# Designing a nanobody against AlkB

The target is the alpha-ketoglutarate-dependent dioxygenase AlkB from an Acidobacteriota bacterium, possibly a single domain of the protein.

Target sequence: MSHQGQLFPTEQVWPDGFVYRPDFLSRTEEAKILEQIQGEMFKAVDFHGYTAKRRAAEYGLAYDFGSQRTTATKAFPEFLLQLRAHVAAFAGLQSSELVEGMILEYPPEAPIGWHRDAPQFGVVAGISLLSSARMRLRPYSAQGKILSVTLESRSIYVLRGSARWQWQHCIAPVERLRYSIVFRTLRQKERTEGSAPA

The site is built mostly from loops, which present the aromatic residues F47, Y50 and Y140, the basic R54, and a stretch from P111 to R116 that includes W114 and H115. Strands contribute R134, R136, R138 and Q168.

Starting nanobody (VHH, 116 residues): QVQLQESGGGLVQAGGSLRLSCAASGNISSDDEMGWYRQAPGKEREFVAGINSDGPDYADSVKGRFTISRDNAKNTVYLQMNSLKPEDTAVYYCAAFLIDDDDDYWGQGTQVTVSS

Structure prediction before any mutation:
Amino acid sequence: MSHQGQLFPTEQVWPDGFVYRPDFLSRTEEAKILEQIQGEMFKAVDFHGYTAKRRAAEYGLAYDFGSQRTTATKAFPEFLLQLRAHVAAFAGLQSSELVEGMILEYPPEAPIGWHRDAPQFGVVAGISLLSSARMRLRPYSAQGKILSVTLESRSIYVLRGSARWQWQHCIAPVERLRYSIVFRTLRQKERTEGSAPA
Amino acid sequence: QVQLQESGGGLVQAGGSLRLSCAASGNISSDDEMGWYRQAPGKEREFVAGINSDGPDYADSVKGRFTISRDNAKNTVYLQMNSLKPEDTAVYYCAAFLIDDDDDYWGQGTQVTVSS
């Protein structure tokens, strides 16, 4: 058996801190969540004069880009509290750390453009529902390959570390109605990282 | 296919201002990102500013001094650079990243030199 010239396929290298788990929710769990979503009020997403095709419902904290402040918004409904606990356990967090939640509705052909989440948030976890989407990731620092992952329905992804801070991501236009539920922690600041009151 | 052409670089005294422009040809939508990167001699290329339908984003080192804007009708992105410092000296590259294309697109670069 010759070993010379044999090459294994190059494995795609994912950013440090990116986690993807298919089948995070059962079909029964997904169905219950989708039913509860029908009772929620979605609003158009506007940012700097742009109106996106996706719509959103926000819970817990809202972030205002103009003032760079968080403010309280409507409380998590019970079904989101239960999902938050499941997400927190998966991500190695306490439920109370996931202070911000959002349900996103993607009608057919809706995307979300290249971005990083607002810098006031830390860990990001996203759940896909109803249909799949193509998430794409790229680093900011250099020319490089764009990485792609199919976010299957009932899956979870988590962004922390390099994936959160050194990479941007997008969702390509979806073919069918999709929902996503996103939870975020607040970013840990220097005064919370072992700084003791005097 | 996207082609990018930068302009507006040059020599400027510390504390001065420059405005960079990048004209794009080809199929770019408001959901795609256009942005500016820079590379100083012997250093890796670094992010400066980007803009898409969700708005602008900036590297920490330029926040409050640089402003990115976009004219979608002309497919042109601008970088207004104020309060320039010698450490801003670099080749500035325009880039575009499409939400449904695996390739990234880059301009030739334009030199910005900030003298003390």

Numbering is sequential along each chain, with no antibody scheme applied. The structures are models, and every outcome is a prediction drawn from a computed interface rather than a measurement. Each trial is compared with the parent sequence, the best design at that point, and all replacements are in the binder.

## Trial 1: D54R/I99E

D54R/I99E ranks far worse than the starting sequence. In the parent, CDR2 residue D54 rests against target F47 and forms a salt bridge with target R54, while CDR3 residue I99 lies against target P111, C170 and P173. The variant cannot be placed reliably. Charge repulsion at binder position 54 and a carboxylate on a nonpolar patch are both plausible causes.

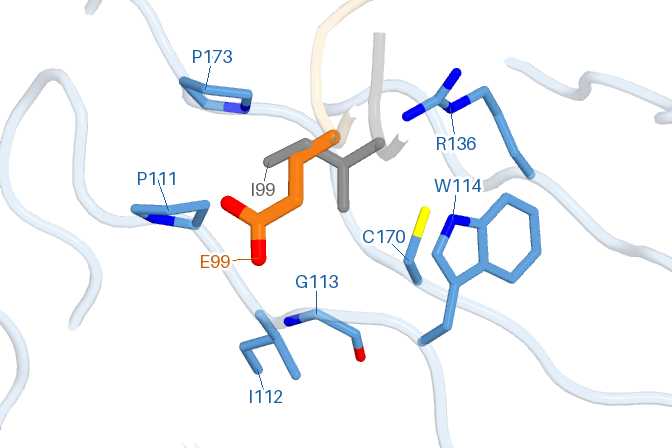
I99E, with the old side chain gray and the new one orange, near target P111, C170 and P173 in blue. Dashes in these pictures mark polar contacts in a single prediction; a bond that most other predictions lack is treated as absent in the text.

## Trial 2: D54T/P56T

D54T/P56T is predicted to strengthen binding and becomes the parent sequence. Binder T54 gives up the salt bridge but keeps target F47 and adds H115. Binder P56 only grazes target H48, and T56 has no consistent partner. Elsewhere, binder D31 gains a backbone hydrogen bond to target W114, while binder F97 loses its packing against that residue. The gain may reflect a small resettling of the interface.

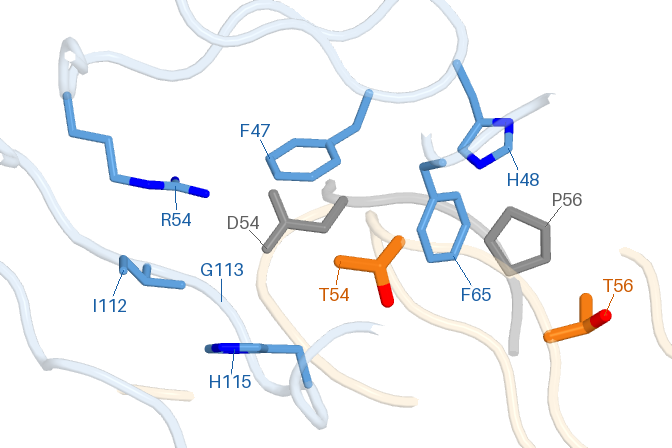
D54T/P56T beside target F47, H48, R54 and H115.

## Trial 3: N52S/G55F

N52S/G55F scores far below the new parent. In CDR2, N52 lies against target W114 and hydrogen bonds to its backbone, while G55 only brushes target H48. No dependable pose emerges for the variant, so the effects of shortening one side chain and adding a ring at the other position cannot be separated.

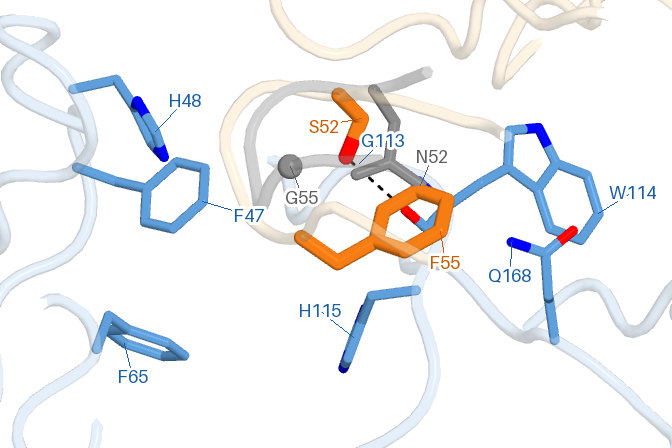
N52S/G55F near target H48, W114 and H115.

## Trial 4: N52S/F97M

N52S/F97M is computed to be unfavorable. Binder S52 keeps the hydrogen bond to target W114 but loses the packing that asparagine provides. In CDR3, M97 still meets target R138 but lacks F97's backbone hydrogen bond to W114. Binder D31 also loses its bond there, suggesting a looser hold on this target loop.

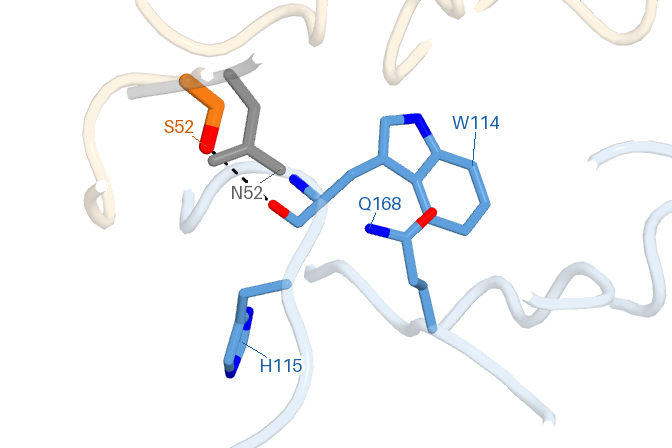
N52S with target W114, H115 and Q168.

## Trial 5: S53L/T54D/G55F

S53L/T54D/G55F ranks far better and is carried forward, along with the earlier P56T. Binder L53 meets target Y50 as serine does, but offers more nonpolar surface. The restored D54 regains its salt bridge to target R54 and hydrogen bonds to the backbone of target G113. Where glycine makes almost no contact, binder F55 now covers target I112, G113 and H115. These gains appear to outweigh the hydrogen bonds lost by binder D31 and E33.

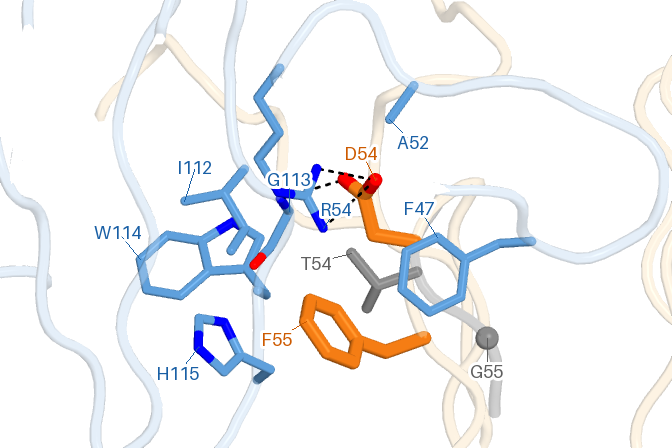
T54D/G55F near target R54, I112, G113 and H115, with the old binder laid onto the new pose.

## Trial 6: L53I/F55G

L53I/F55G is predicted to weaken binding greatly. Binder I53 retains the contact with target Y50, but G55 gives up target I112, G113 and H115 and merely skims H48. The missing ring is the likelier cause, although isoleucine's different branching may contribute.

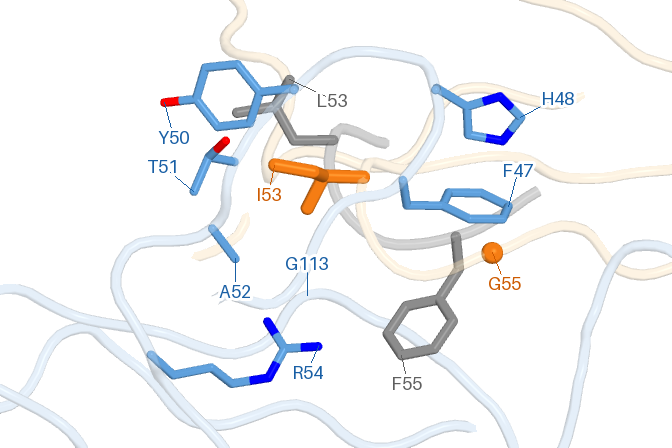
L53I/F55G beside target H48, Y50 and G113.

## Trial 7: D31I/N52F/F97D

D31I/N52F/F97D scores far below the parent sequence. CDR1 residue D31 has only a glancing contact with target P111, but binder N52 bonds to the backbone of target W114, and binder F97 lies against W114 and R138. The variant has no trustworthy placement. Phenylalanine cannot supply asparagine's side-chain hydrogen bond, and aspartate probably substitutes poorly for a broad nonpolar ring.

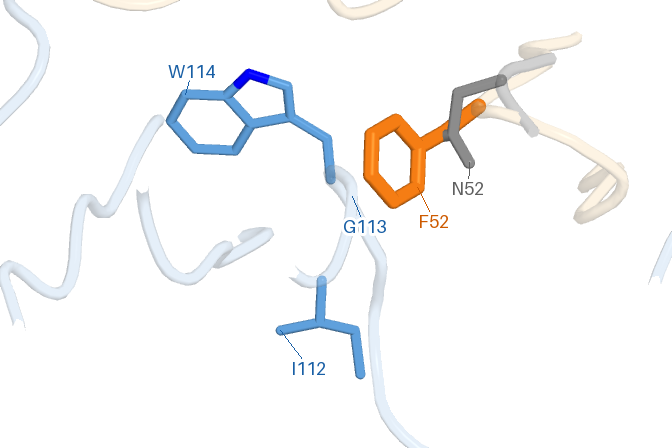
N52F near target I112, G113 and W114, with the variant laid onto the earlier design's pose.

## Trial 8: D54S/I99S

D54S/I99S is computed to be strongly unfavorable. Binder S54 reduces the salt bridge with target R54 to a hydrogen bond and loses target F47 and G113. Binder S99 keeps its backbone bond to target R136 but sheds the packing against P111, G113 and P173. Since trial 2 tolerates losing the salt bridge, lost packing may matter more here.

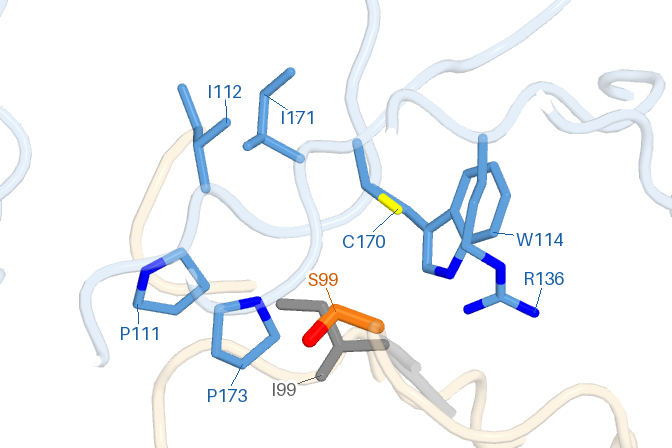
I99S with target P111, R136 and P173.

## Trial 9: E33G/L53P/F55G

With E33G/L53P/F55G, the design ranks far worse. CDR1 position 33 loses target W114, binder position 53 loses target Y50, and position 55 loses target I112, G113 and H115. Binder P53 and G55 make only faint contact with target F47, so little replaces the surface removed.

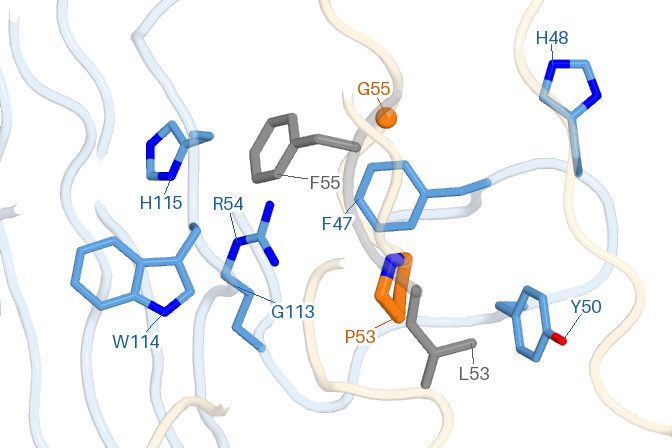
L53P/F55G near target F47, Y50 and H115.

## Trial 10: F55S/A59S

F55S/A59S scores below the parent. Binder S55 only grazes target W114 and H115, in place of the ring's packing on I112, G113 and H115. CDR2 position 59 has no lasting contact before or after, which points toward position 55. The contacts do not explain why the penalty is milder than in the glycine variants.

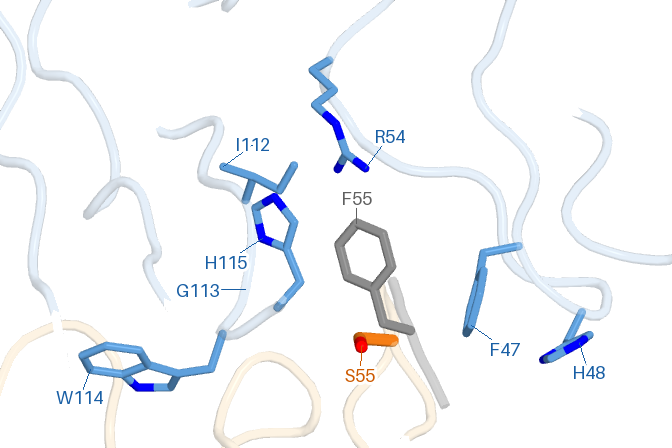
F55S beside target I112, G113, W114 and H115.

## Trial 11: D54R/F55R/I99E

A large weakening of binding is predicted for D54R/F55R/I99E, and no reliable complex forms in the model. The replacements reverse the charge facing target R54 and put charged groups where binder F55 and I99 pack along the target loop around G113. Any of these could be disruptive.

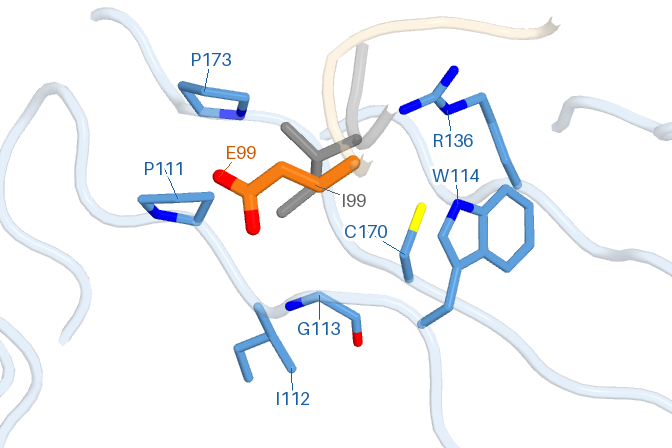
I99E near target P111, G113 and P173.

## Trial 12: A59Y/F97D/I99H

A59Y/F97D/I99H ranks far worse, and its pose is uncertain. Binder A59 has no regular partner, whereas F97 packs with target W114 and R138, and I99 with target P111, G113 and P173. Making both CDR3 residues more polar plausibly spoils that fit.

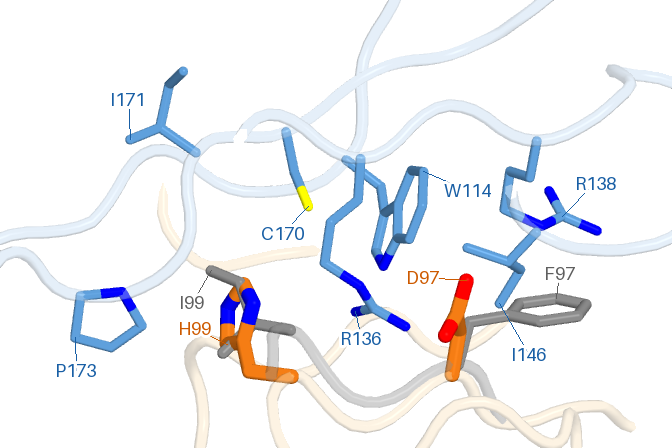
F97D/I99H near target W114, R138 and P173, with the variant laid onto the earlier design's pose.

## Trial 13: L53S/D54R

L53S/D54R is computed to be highly unfavorable. Binder L53 normally meets target Y50, and D54 pairs with target R54, but the variant cannot be positioned with confidence. Serine at position 53 is compatible with the starting complex, so repulsion between the arginines is the stronger suspect.

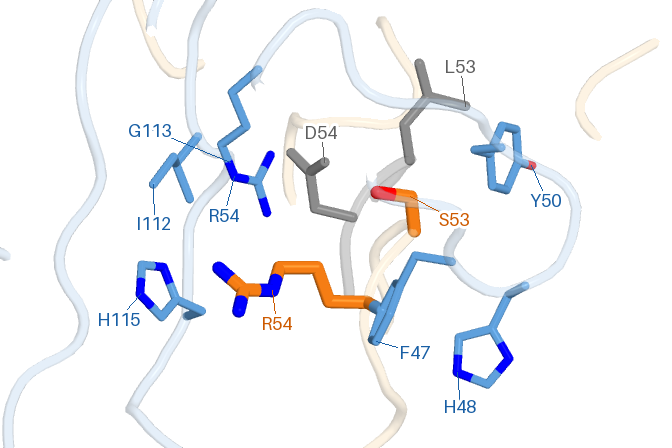
L53S/D54R with target F47, Y50 and R54.

## Trial 14: F55M/Y58R/L98N

F55M/Y58R/L98N scores far below the parent. Binder M55 keeps target H115 and reaches target F47, but leaves I112 and G113. CDR2 position 58 trades a faint contact with target Y140 for one with R116. In CDR3, N98 retains the backbone bond to target R136 but loses the one to W114. The losses again gather on the same target loop, which may explain the result.

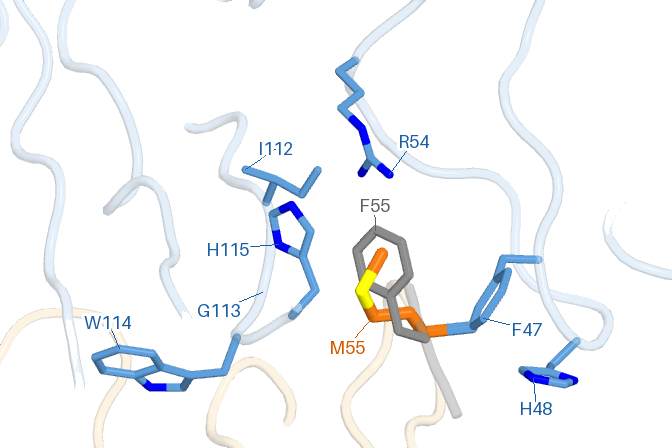
F55M beside target F47, I112, G113 and H115.

## Trial 15: F55G/T56A

F55G/T56A is predicted to weaken binding sharply. Binder position 56 has no stable contact with either side chain, while G55 loses all of the ring's packing. Binder D54 also loses its bonds to target R54 and G113, so F55 may help position its neighbor. Hydrogen bonds regained by binder D31 and E33 do not appear to compensate.

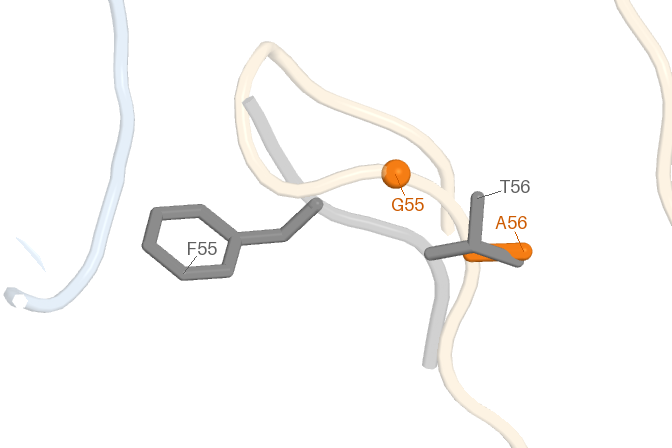
F55G/T56A with the old binder laid onto the new pose and no target residue close enough to draw.

## Trial 16: F55H/D101W/D102Q

F55H/D101W/D102Q ranks far worse and yields no credible pose. In the parent's CDR3, D101 makes a backbone hydrogen bond to target R136, and D102 forms salt bridges with target R134 and R136. Removing both charges probably suits this basic surface poorly, and histidine may also pack less well than binder F55 against target I112, G113 and H115.

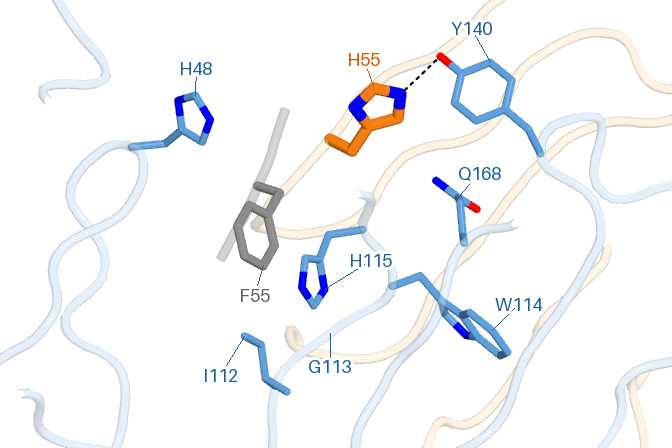
F55H near target I112, G113 and H115.

## Trial 17: E33Y/F97M

E33Y/F97M scores above the parent sequence and is kept. Binder E33 touches target W114, and the larger Y33 spans both W114 and Q168. Binder M97 preserves the packing against target W114 and R138, though not the backbone hydrogen bond. Elsewhere, binder D104 gains a salt bridge to target R138 as binder Y37 loses its hydrogen bond there. F97M also appears in the unfavorable trial 4, so tyrosine may drive the gain, but neither replacement is tested alone.

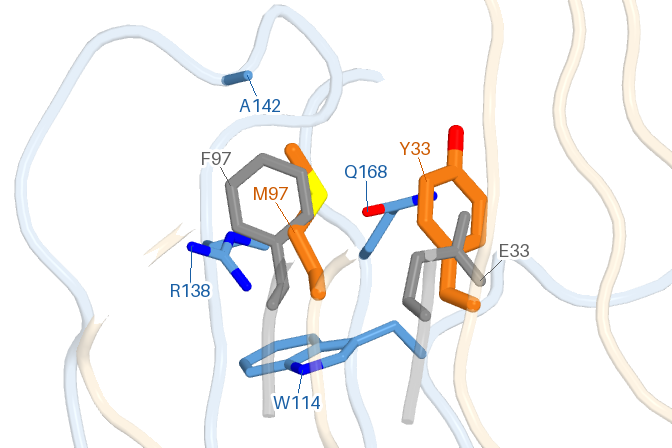
E33Y/F97M with target W114, R138 and Q168.

## The resulting design

The best design comes from trial 17 and ranks far better than the start, with a confidently predicted interface. It carries E33Y/S53L/G55F/P56T/F97M, and position 54 is once again aspartate.

Final sequence: QVQLQESGGGLVQAGGSLRLSCAASGNISSDDYMGWYRQAPGKEREFVAGINLDFTDYADSVKGRFTISRDNAKNTVYLQMNSLKPEDTAVYYCAAMLIDDDDDYWGQGTQVTVSS

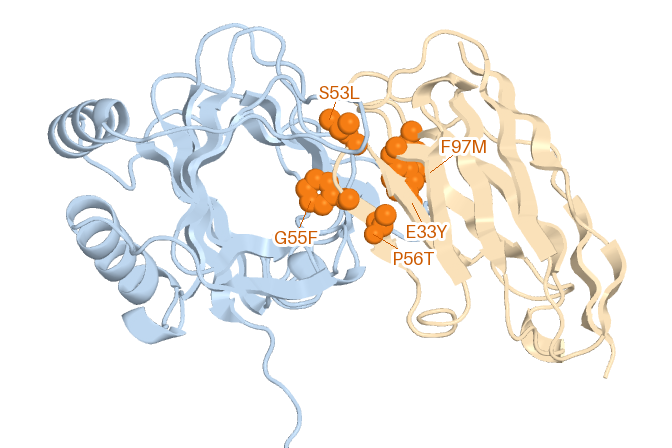
The final complex, with the target pale blue, the binder pale orange and the side chains that differ from the start as orange spheres.

## What this target wants from a binder

The predictions favor a binder that packs along the target loop from P111 to H115. The best-supported choices are phenylalanine at binder position 55 and a nonpolar residue, here isoleucine, at 99. Around target W114, the favored design has tyrosine at binder position 33, a hydrogen-bonding asparagine at 52 and methionine at 97, where phenylalanine also fits. Binder L53 covers target F47, Y50 and A52. Context matters, since G55F fares badly alongside N52S in an earlier parent.

Around this core, the models favor acidic side chains facing the target's arginines. Binder D54, D57, D100, D102 and D104 pair with target R54, R116, R134, R136 and R138, respectively, although threonine also serves at binder position 54 in one background.

The predictions disfavor arginine at binder position 54, aspartate at 97, polar residues at 99, and the loss of N52 or F55. Every trial combines replacements, so these preferences are inferred from recurring patterns.